The surface this nanobody covered was a patch of β-strand flanked by loops, where exposed valine, leucine and phenylalanine side chains lay among several arginines. It belonged to an AlpA family phage regulatory protein from Variovorax.

Target sequence: MFNSETVHMQAPPVLKAAPGDRFLRIQEVERRVCLKKSAIYARMSAGKFPRSVSLGRRCTVWLKSSIDAWIVEQVDSANGVNARSPKLTETQASEV

Starting nanobody: EVQLVESGGGLVQPGGSLRLSCAASGFNLNNYLLGWFRQAPGQEREFVALILYAGGLTDYEDSAKGRFTISRDNAKNTVYLQMNSLKPEDTGVYFCAALNVSALTMSDFQYWGQGTQVTVSS

Backbone model:
Amino acid sequence: MFNSETVHMQAPPVLKAAPGDRFLRIQEVERRVCLKKSAIYARMSAGKFPRSVSLGRRCTVWLKSSIDAWIVEQVDSANGVNARSPKLTETQASEV
Amino acid sequence: EVQLVESGGGLVQPGGSLRLSCAASGFNLNNYLLGWFRQAPGQEREFVALILYAGGLTDYEDSAKGRFTISRDNAKNTVYLQMNSLKPEDTGVYFCAALNVSALTMSDFQYWGQGTQVTVSS
């Protein structure tokens, strides 16, 4: 299909650095996401975790910005649940 | 055609310095993650330093921190490895490698140079 991808032809920024970004190793990723290595790799296999780069010899890195974005996505899901639950159910136009 | 050409290797005494260069031709490094790797005789190739060319984000293996600096020259489409306080353990063939940032997760580096020999010996 010659033009099938025109709707989303923008260059997807998989490993583009943001200001203040850095590379994280598995130990720091575990701390930031509160998951053990086995759970992280299981989520990666399922397509539910940020991309990484293998440096060989069991050395893998992620961009901090990719991990931060994933964390925000998880918090937003939790906030959606919390925002829906108690006393004020988003009847006001406020940030959740 | 993508090519990486390393240079700047040589024989140096312990405590000395060398600057390695990795010149790229046939592609725009702004879309690439660049790395330096080294291989001593009889050893597996090991990671030394990493740079995301756009923006200049870097990382290092532990023994290189504080001694080695990876950098770039956008005007020359070139990546450098400044190596100071060299030790005999740093001896090996140093390779420059590149990986397109749009590549699949957990991809190996796609392009490799021929390598440049670094020998640290008294």
């Amino acid at each position: 299909m010659f033009n099938s991808e025109t709707v989303h032809m923008q260059a997807p920024p998989v490993l583009k650095a943001a200001p203040g970004d850095r590379f994280l190793r598995i130990q720091e990723v575990e701390r930031r996401v509160c998951l053990k290595k086995s759970a992280i790799y299981a989520r990666m296999s399922a397509g539910k975790f940020p991309r990484s780069v293998s440096l060989g010899r069991r050395c893998t890195v992620w961009l901090k910005s990719s991990i931060d974005a994933w964390i925000v996505e998880q918090v937003d899901s939790a906030n959606g649940v919390n925002a829906r639950s108690p006393k004020l159910t988003e009847t006001q136009a406020s940030e959740v | 055609e993508v090519q990486l050409v390393e240079s700047g290797g040589g024989l140096v005494q312990p405590g000395g310095s060398l600057r390695l260069s990795c010149a790229a031709s046939g592609f725009n490094l702004n879309n690439y993650l660049l790395g330096w790797f080294r291989q001593a005789p009889g050893q597996e190739r090991e990671f030394v330093a990493l740079i995301l060319y756009a923006g200049g984000l870097t990382d290092y293996e532990d023994s290189a921190k504080g001694r080695f600096t990876i950098s770039r020259d956008n005007a020359k489409n070139t990546v450098y490895l400044q190596m100071n306080s060299l030790k005999p353990e740093d001896t090996g063939v140093y390779f420059c490698a590149a990986l397109n940032v749009s590549a699949l997760t957990m991809s190996d580096f796609q392009y490799w140079g021929q390598g440049t020999q670094v020998t640290v010996s008294s």

All structures and binding effects described here were computed, not measured in a laboratory. Each round mutated the best design so far, the incumbent.

Round 1 combined Leu33→Arg in CDR1 with Leu99→Pro and Ser102→Ile in CDR3. Both leucines rested on target Val53, Leu33 also met target Phe23, and Ser102 grazed target Pro12. Predicted binding was reduced, and the variant could not be placed reliably. A charge on the hydrophobic patch or a proline distorting CDR3 could have been responsible.

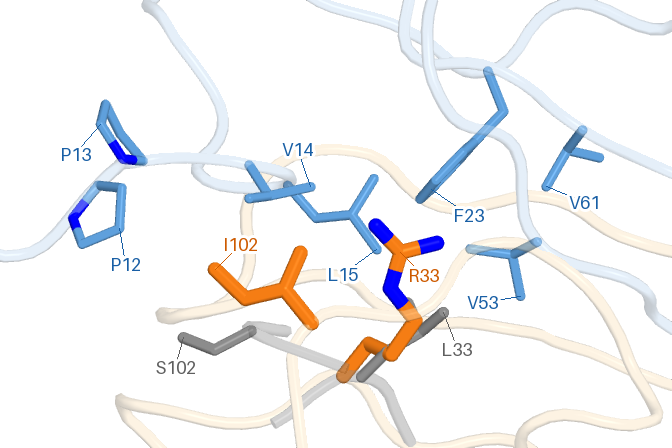
Leu33→Arg and Ser102→Ile overlaid on the starting pose near target Pro12, Phe23 and Val53, with old side chains gray, new ones orange and target residues blue. In every panel, a dashed line is a polar contact in that particular model; a bond that most other predictions lack is treated as absent in the text.

Round 2 tried Val101→Thr, at a CDR3 residue lying against target Leu15. Predicted affinity rose sharply, making this the incumbent. Threonine kept the Leu15 contact, so packing alone did not explain the gain. It resembles valine in shape but carries a hydroxyl, which may have suited a partly exposed site.

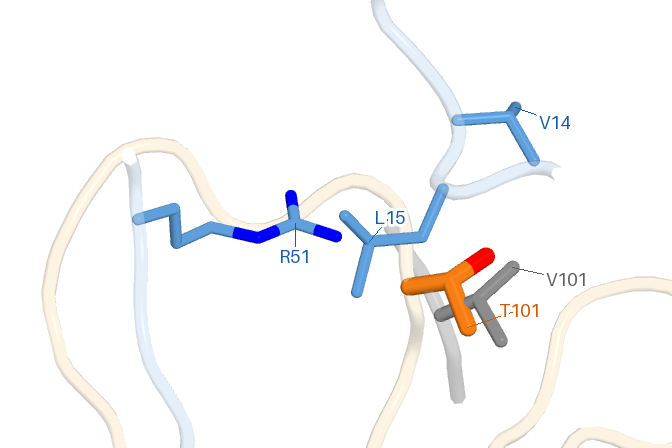
Val101→Thr beside target Val14, Leu15 and Arg51.

In round 3, Ser107→Asn changed a CDR3 residue whose backbone hydrogen-bonded to that of target Ser54. The mutation was predicted to improve binding and was kept. That bond persisted, the backbones of binder Asn100 and Met106 gained hydrogen bonds to target Arg51, and binder Leu104 met target Pro13. Asparagine probably helped indirectly, by settling the loop.

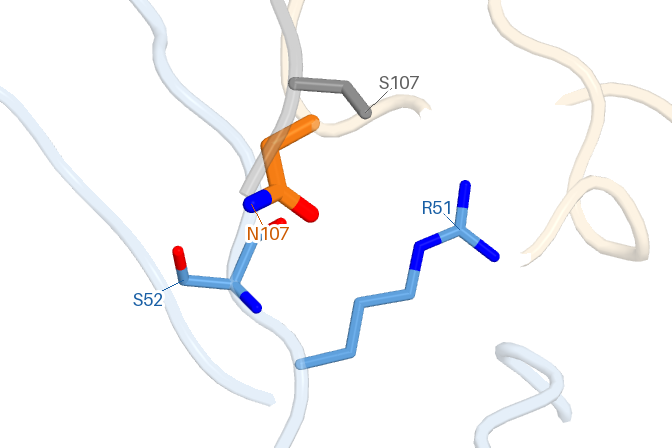
Ser107→Asn with target Arg51 and Ser52.

Round 4 made Ser102→Thr, where the serine only brushed target Val14 and Arg51. Predicted binding was essentially unchanged, and the incumbent stayed. Threonine made the same faint contacts, its extra methyl apparently finding little to do.

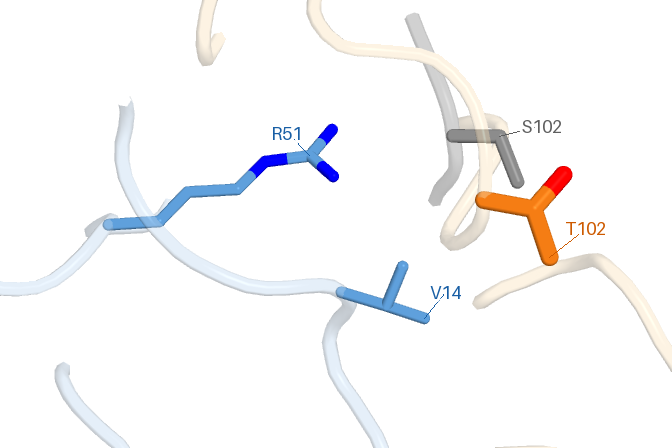
Ser102→Thr near target Val14 and Arg51.

Round 5 brought Leu29→Ile, Ala103→Ile and Met106→Pro. Leu29, in CDR1, had no lasting target contact, while the two CDR3 residues hydrogen-bonded to target Arg51 through their backbones. Predicted affinity fell. Ile103 kept its bond but Pro106 lost its own, making proline's rigid ring a plausible, though unisolated, cause.

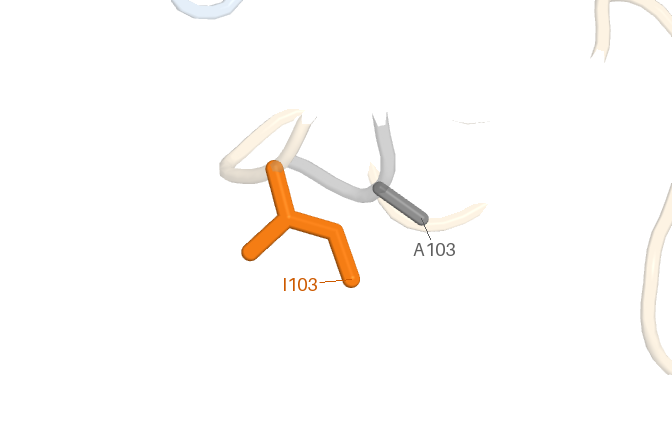
Ala103→Ile, with no target residue close enough to draw.

Round 6 joined Asn100→Asp and Met106→Glu with the reversal Thr101→Val. All three old residues made backbone hydrogen bonds to target Arg51, and Thr101 also held target Leu15 by packing and backbone pairing. The set was predicted to impair binding. Positions 100 and 101 kept their contacts, but Glu106 lost its bond and binder Leu104 left target Pro13. Undoing round 2 probably contributed, and the added acids formed no salt bridge with the arginine.

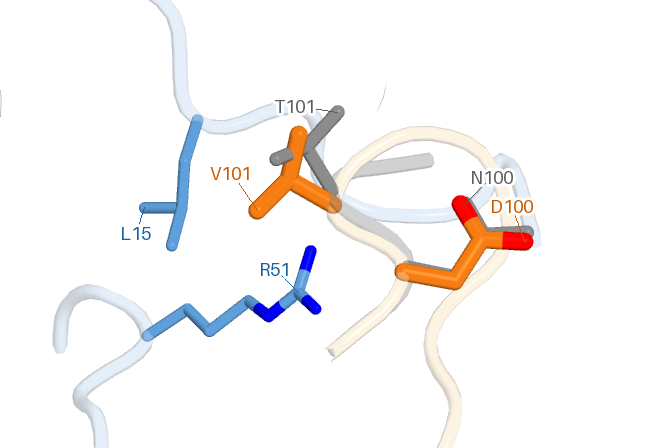
Thr101→Val and Asn100→Asp with target Leu15 and Arg51.

Round 7 tested Ala103→Ser, at another of the backbone links to target Arg51. Predicted affinity held about level, so alanine stayed. Serine preserved the bond, as isoleucine had, suggesting that this side chain mattered little.

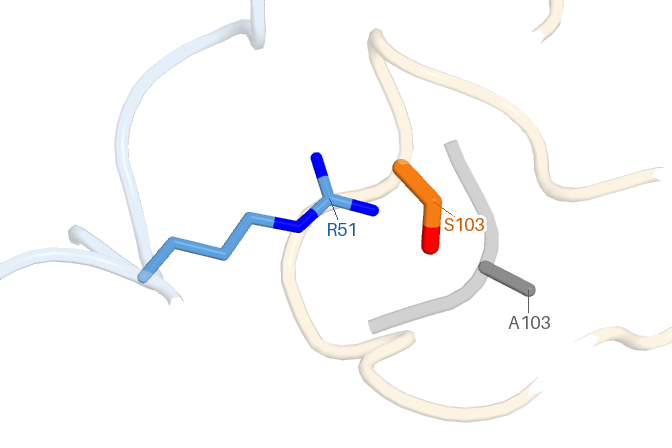
Ala103→Ser beside target Arg51.

In round 8, Phe109→Glu replaced a CDR3 ring that lay across target Val53 and Leu55. This was expected to reduce affinity. Glu109 found no stable partner, and the nanobody shifted. Binder Phe47 and Leu50 left target Leu55, and binder Leu52 left target Lys16. Binder Phe37 and Phe47 instead met target Cys59, while binder Glu44 formed a salt bridge with target Arg58. The new contacts apparently could not compensate for losing a hydrophobic anchor.

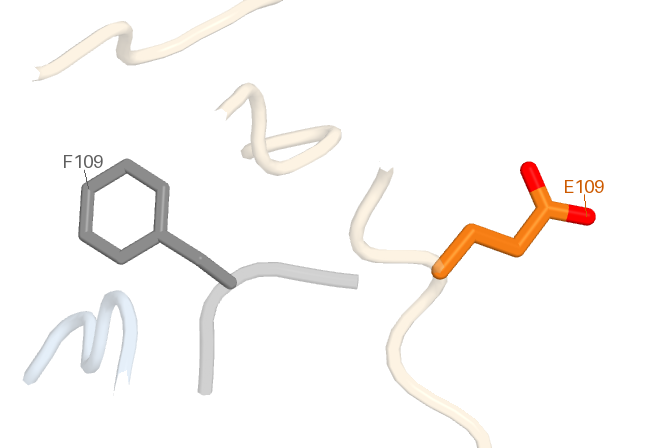
Phe109→Glu, with the old binder overlaid on the new pose and no target residue close enough to draw.

Round 9 trimmed a side chain with Met106→Ala, where the backbone bonded to target Arg51. Predicted binding was effectively unchanged, and the mutation was not adopted. The bond survived, implying that methionine's long side chain was dispensable.

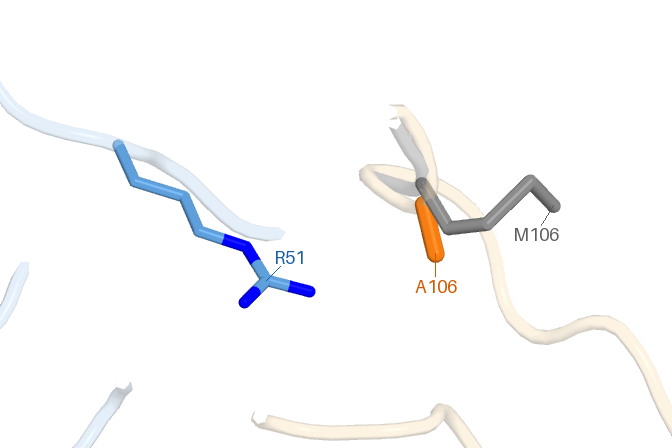
Met106→Ala next to target Arg51.

Round 10 introduced Asn107→Tyr at the backbone pairing with target Ser54. Predicted affinity fell. The pairing held and tyrosine leaned on target Arg51, but binder Asn100 and Thr101 lost their bonds to that arginine, and binder Leu104 lost target Pro13. The bulky ring seemed to gain its contact by disturbing the rest of the loop.

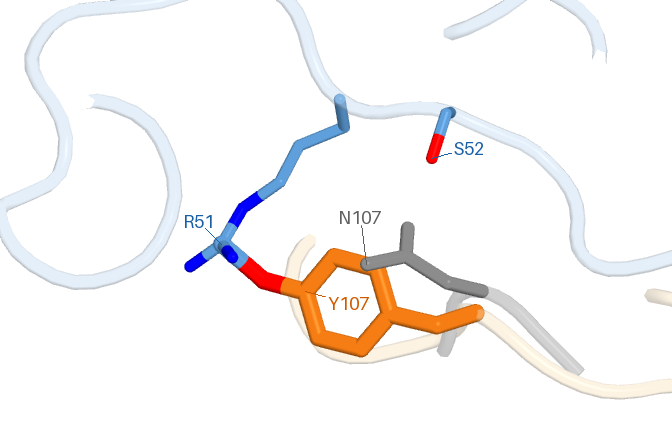
Asn107→Tyr with target Arg51 and Ser52.

Round 11 moved to CDR2 with Leu52→Arg, where leucine sat against target Lys16 and Ala17. Predicted binding was greatly reduced, and no dependable binding arrangement emerged. Arginine likely spoiled a nonpolar contact while bringing positive charge close to the lysine.

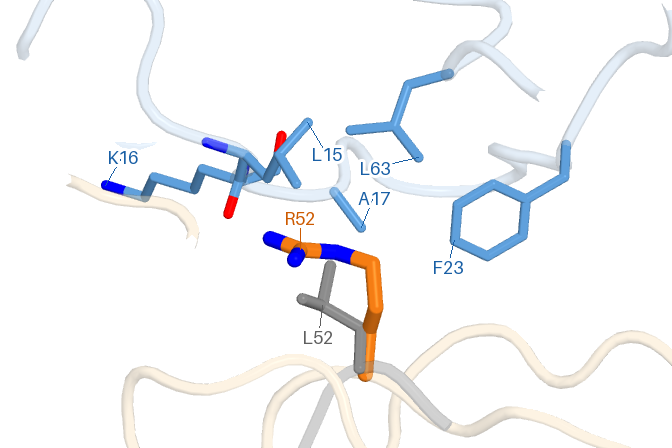
Leu52→Arg overlaid on the incumbent's pose near target Leu15, Lys16, Ala17 and Phe23.

Round 12 combined Leu33→Asp, Leu57→Gln and Phe109→Val. Leu33 touched target Val53, Phe109 covered target Val53 and Leu55, and CDR2's Leu57 nestled among target Ala17, Asp21, Arg22 and Phe23. Predicted affinity fell steeply. The complex was too uncertain to read contacts from, but making two hydrophobic residues polar and shrinking a third probably removed much of the packing.

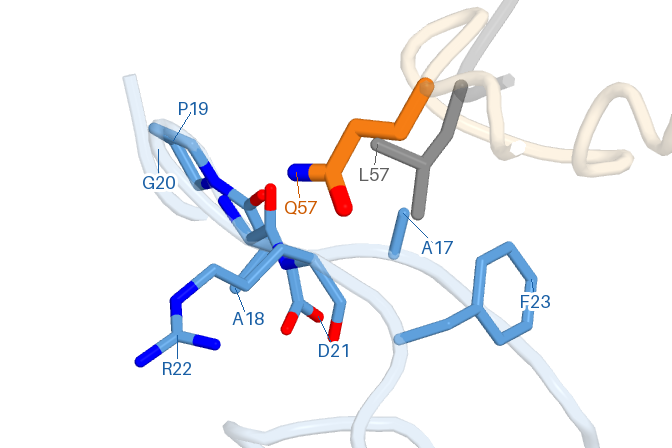
Leu57→Gln overlaid on the incumbent's pose along the target loop from Ala17 to Phe23.

Round 13 made Ser102→Thr, Leu104→Pro and Met106→Ser. Ser102 skimmed target Val14 and Arg51, Leu104 lay on target Pro12 and Pro13, and Met106 bonded through its backbone to target Arg51. Predicted binding was improved, and all three entered the incumbent. Pro104 kept the Pro13 contact, while the other two behaved like their predecessors. Proline may have stiffened the loop in a useful shape, since Thr102 alone had been neutral, but the credit could not be divided.

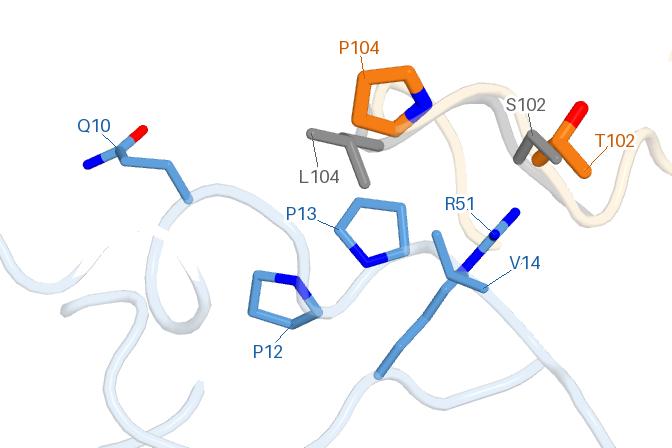
Leu104→Pro and Ser102→Thr near target Pro12, Pro13, Val14 and Arg51.

Round 14 tried Ala103→Ile alone, again where the backbone bonded to target Arg51. Predicted affinity hardly moved, and the incumbent stood. The bond remained, further evidence that isoleucine was probably not the problem in round 5.

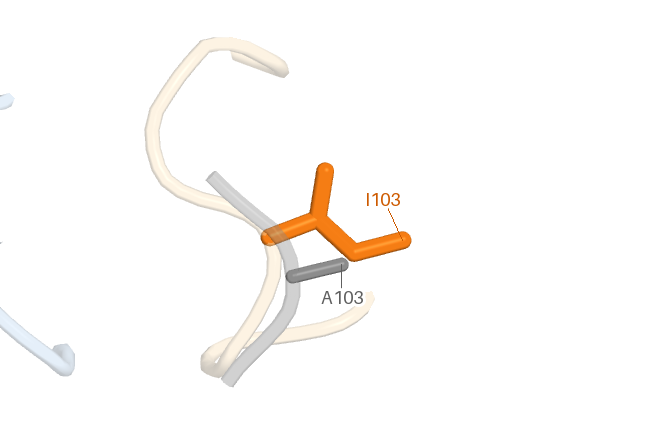
Ala103→Ile, with no target residue within drawing range.

Round 15 grouped Leu52→Asn, Asn100→Tyr and Pro104→Leu. Leu52 contacted target Ala17, Asn100's backbone bonded to target Arg51, and Pro104 rested on target Pro13. Together they were predicted to impair binding severely, leaving no trustworthy model of the complex. Losing Leu52 would fit round 11, although a bulky tyrosine or a looser CDR3 could also have contributed.

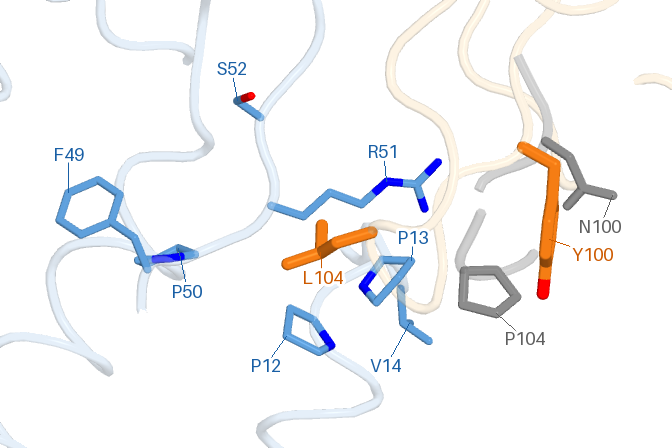
Asn100→Tyr and Pro104→Leu overlaid on the incumbent's pose near target Pro13, Phe49 and Arg51.

In round 16 came Leu57→Phe, Asn100→Thr and Phe109→Asn. Leu57 sat in the target loop between Ala17 and Phe23, Asn100 bonded to target Arg51, and Phe109 covered target Val53. The trio was expected to reduce affinity greatly, and the nanobody's placement became uncertain. A polar residue at 109 was a likely liability, as in round 8, and phenylalanine may have crowded leucine's niche.

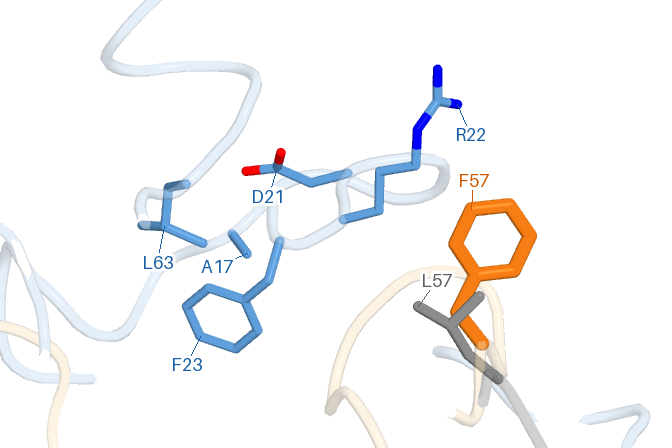
Leu57→Phe among target Ala17, Asp21, Arg22, Phe23 and Leu63.

Round 17 tested Asn107→Thr, where asparagine touched target Ser52 and paired with the backbone of target Ser54. Predicted binding was about the same, so asparagine remained. Threonine reproduced both contacts, suggesting that either compact polar residue fitted.

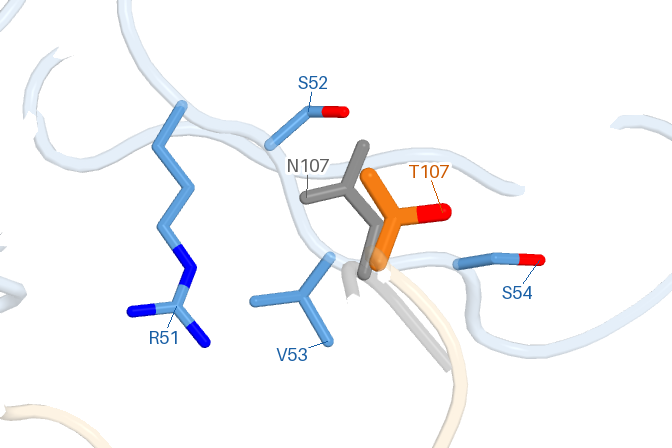
Asn107→Thr alongside target Arg51, Ser52, Val53 and Ser54.

The best design overall came from round 13 and carried Val101→Thr, Ser102→Thr, Leu104→Pro, Met106→Ser and Ser107→Asn. Its predicted binding was greatly improved over the start, though confidence in the modelled interface was only moderate.

Final nanobody: EVQLVESGGGLVQPGGSLRLSCAASGFNLNNYLLGWFRQAPGQEREFVALILYAGGLTDYEDSAKGRFTISRDNAKNTVYLQMNSLKPEDTGVYFCAALNTTAPTSNDFQYWGQGTQVTVSS

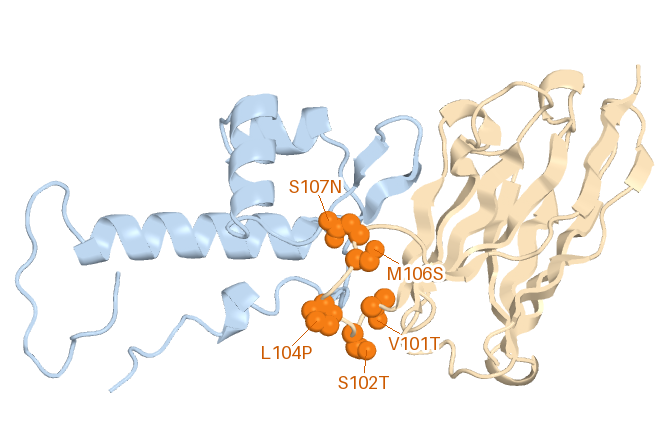
The final complex, with the target pale blue, the binder pale orange and side chains that differ from the start as orange spheres.

The predictions favored a binder that kept hydrophobic side chains over the target's nonpolar patches: Leu33 and Phe109 on target Val53, Phe37, Phe47 and Leu50 on target Leu55, and Leu52 and Leu57 around target Ala17. Single mutations supported this at 52 and 109, while the rest depended on grouped mutations or modelled contacts. Alongside these, binder Asp59 formed a salt bridge with target Arg25, though it was never varied.

In CDR3, they favored a loop whose backbone could hydrogen-bond to target Leu15, Arg51 and Ser54. That meant threonine at 101, asparagine or threonine at 107, and possibly proline at 104. Position 102 accepted serine or threonine, 103 was tolerant, and a small residue sufficed at 106. The predictions argued against charged or polar replacements for the hydrophobic anchors, a large ring at 107 and, less certainly, proline or glutamate at 106.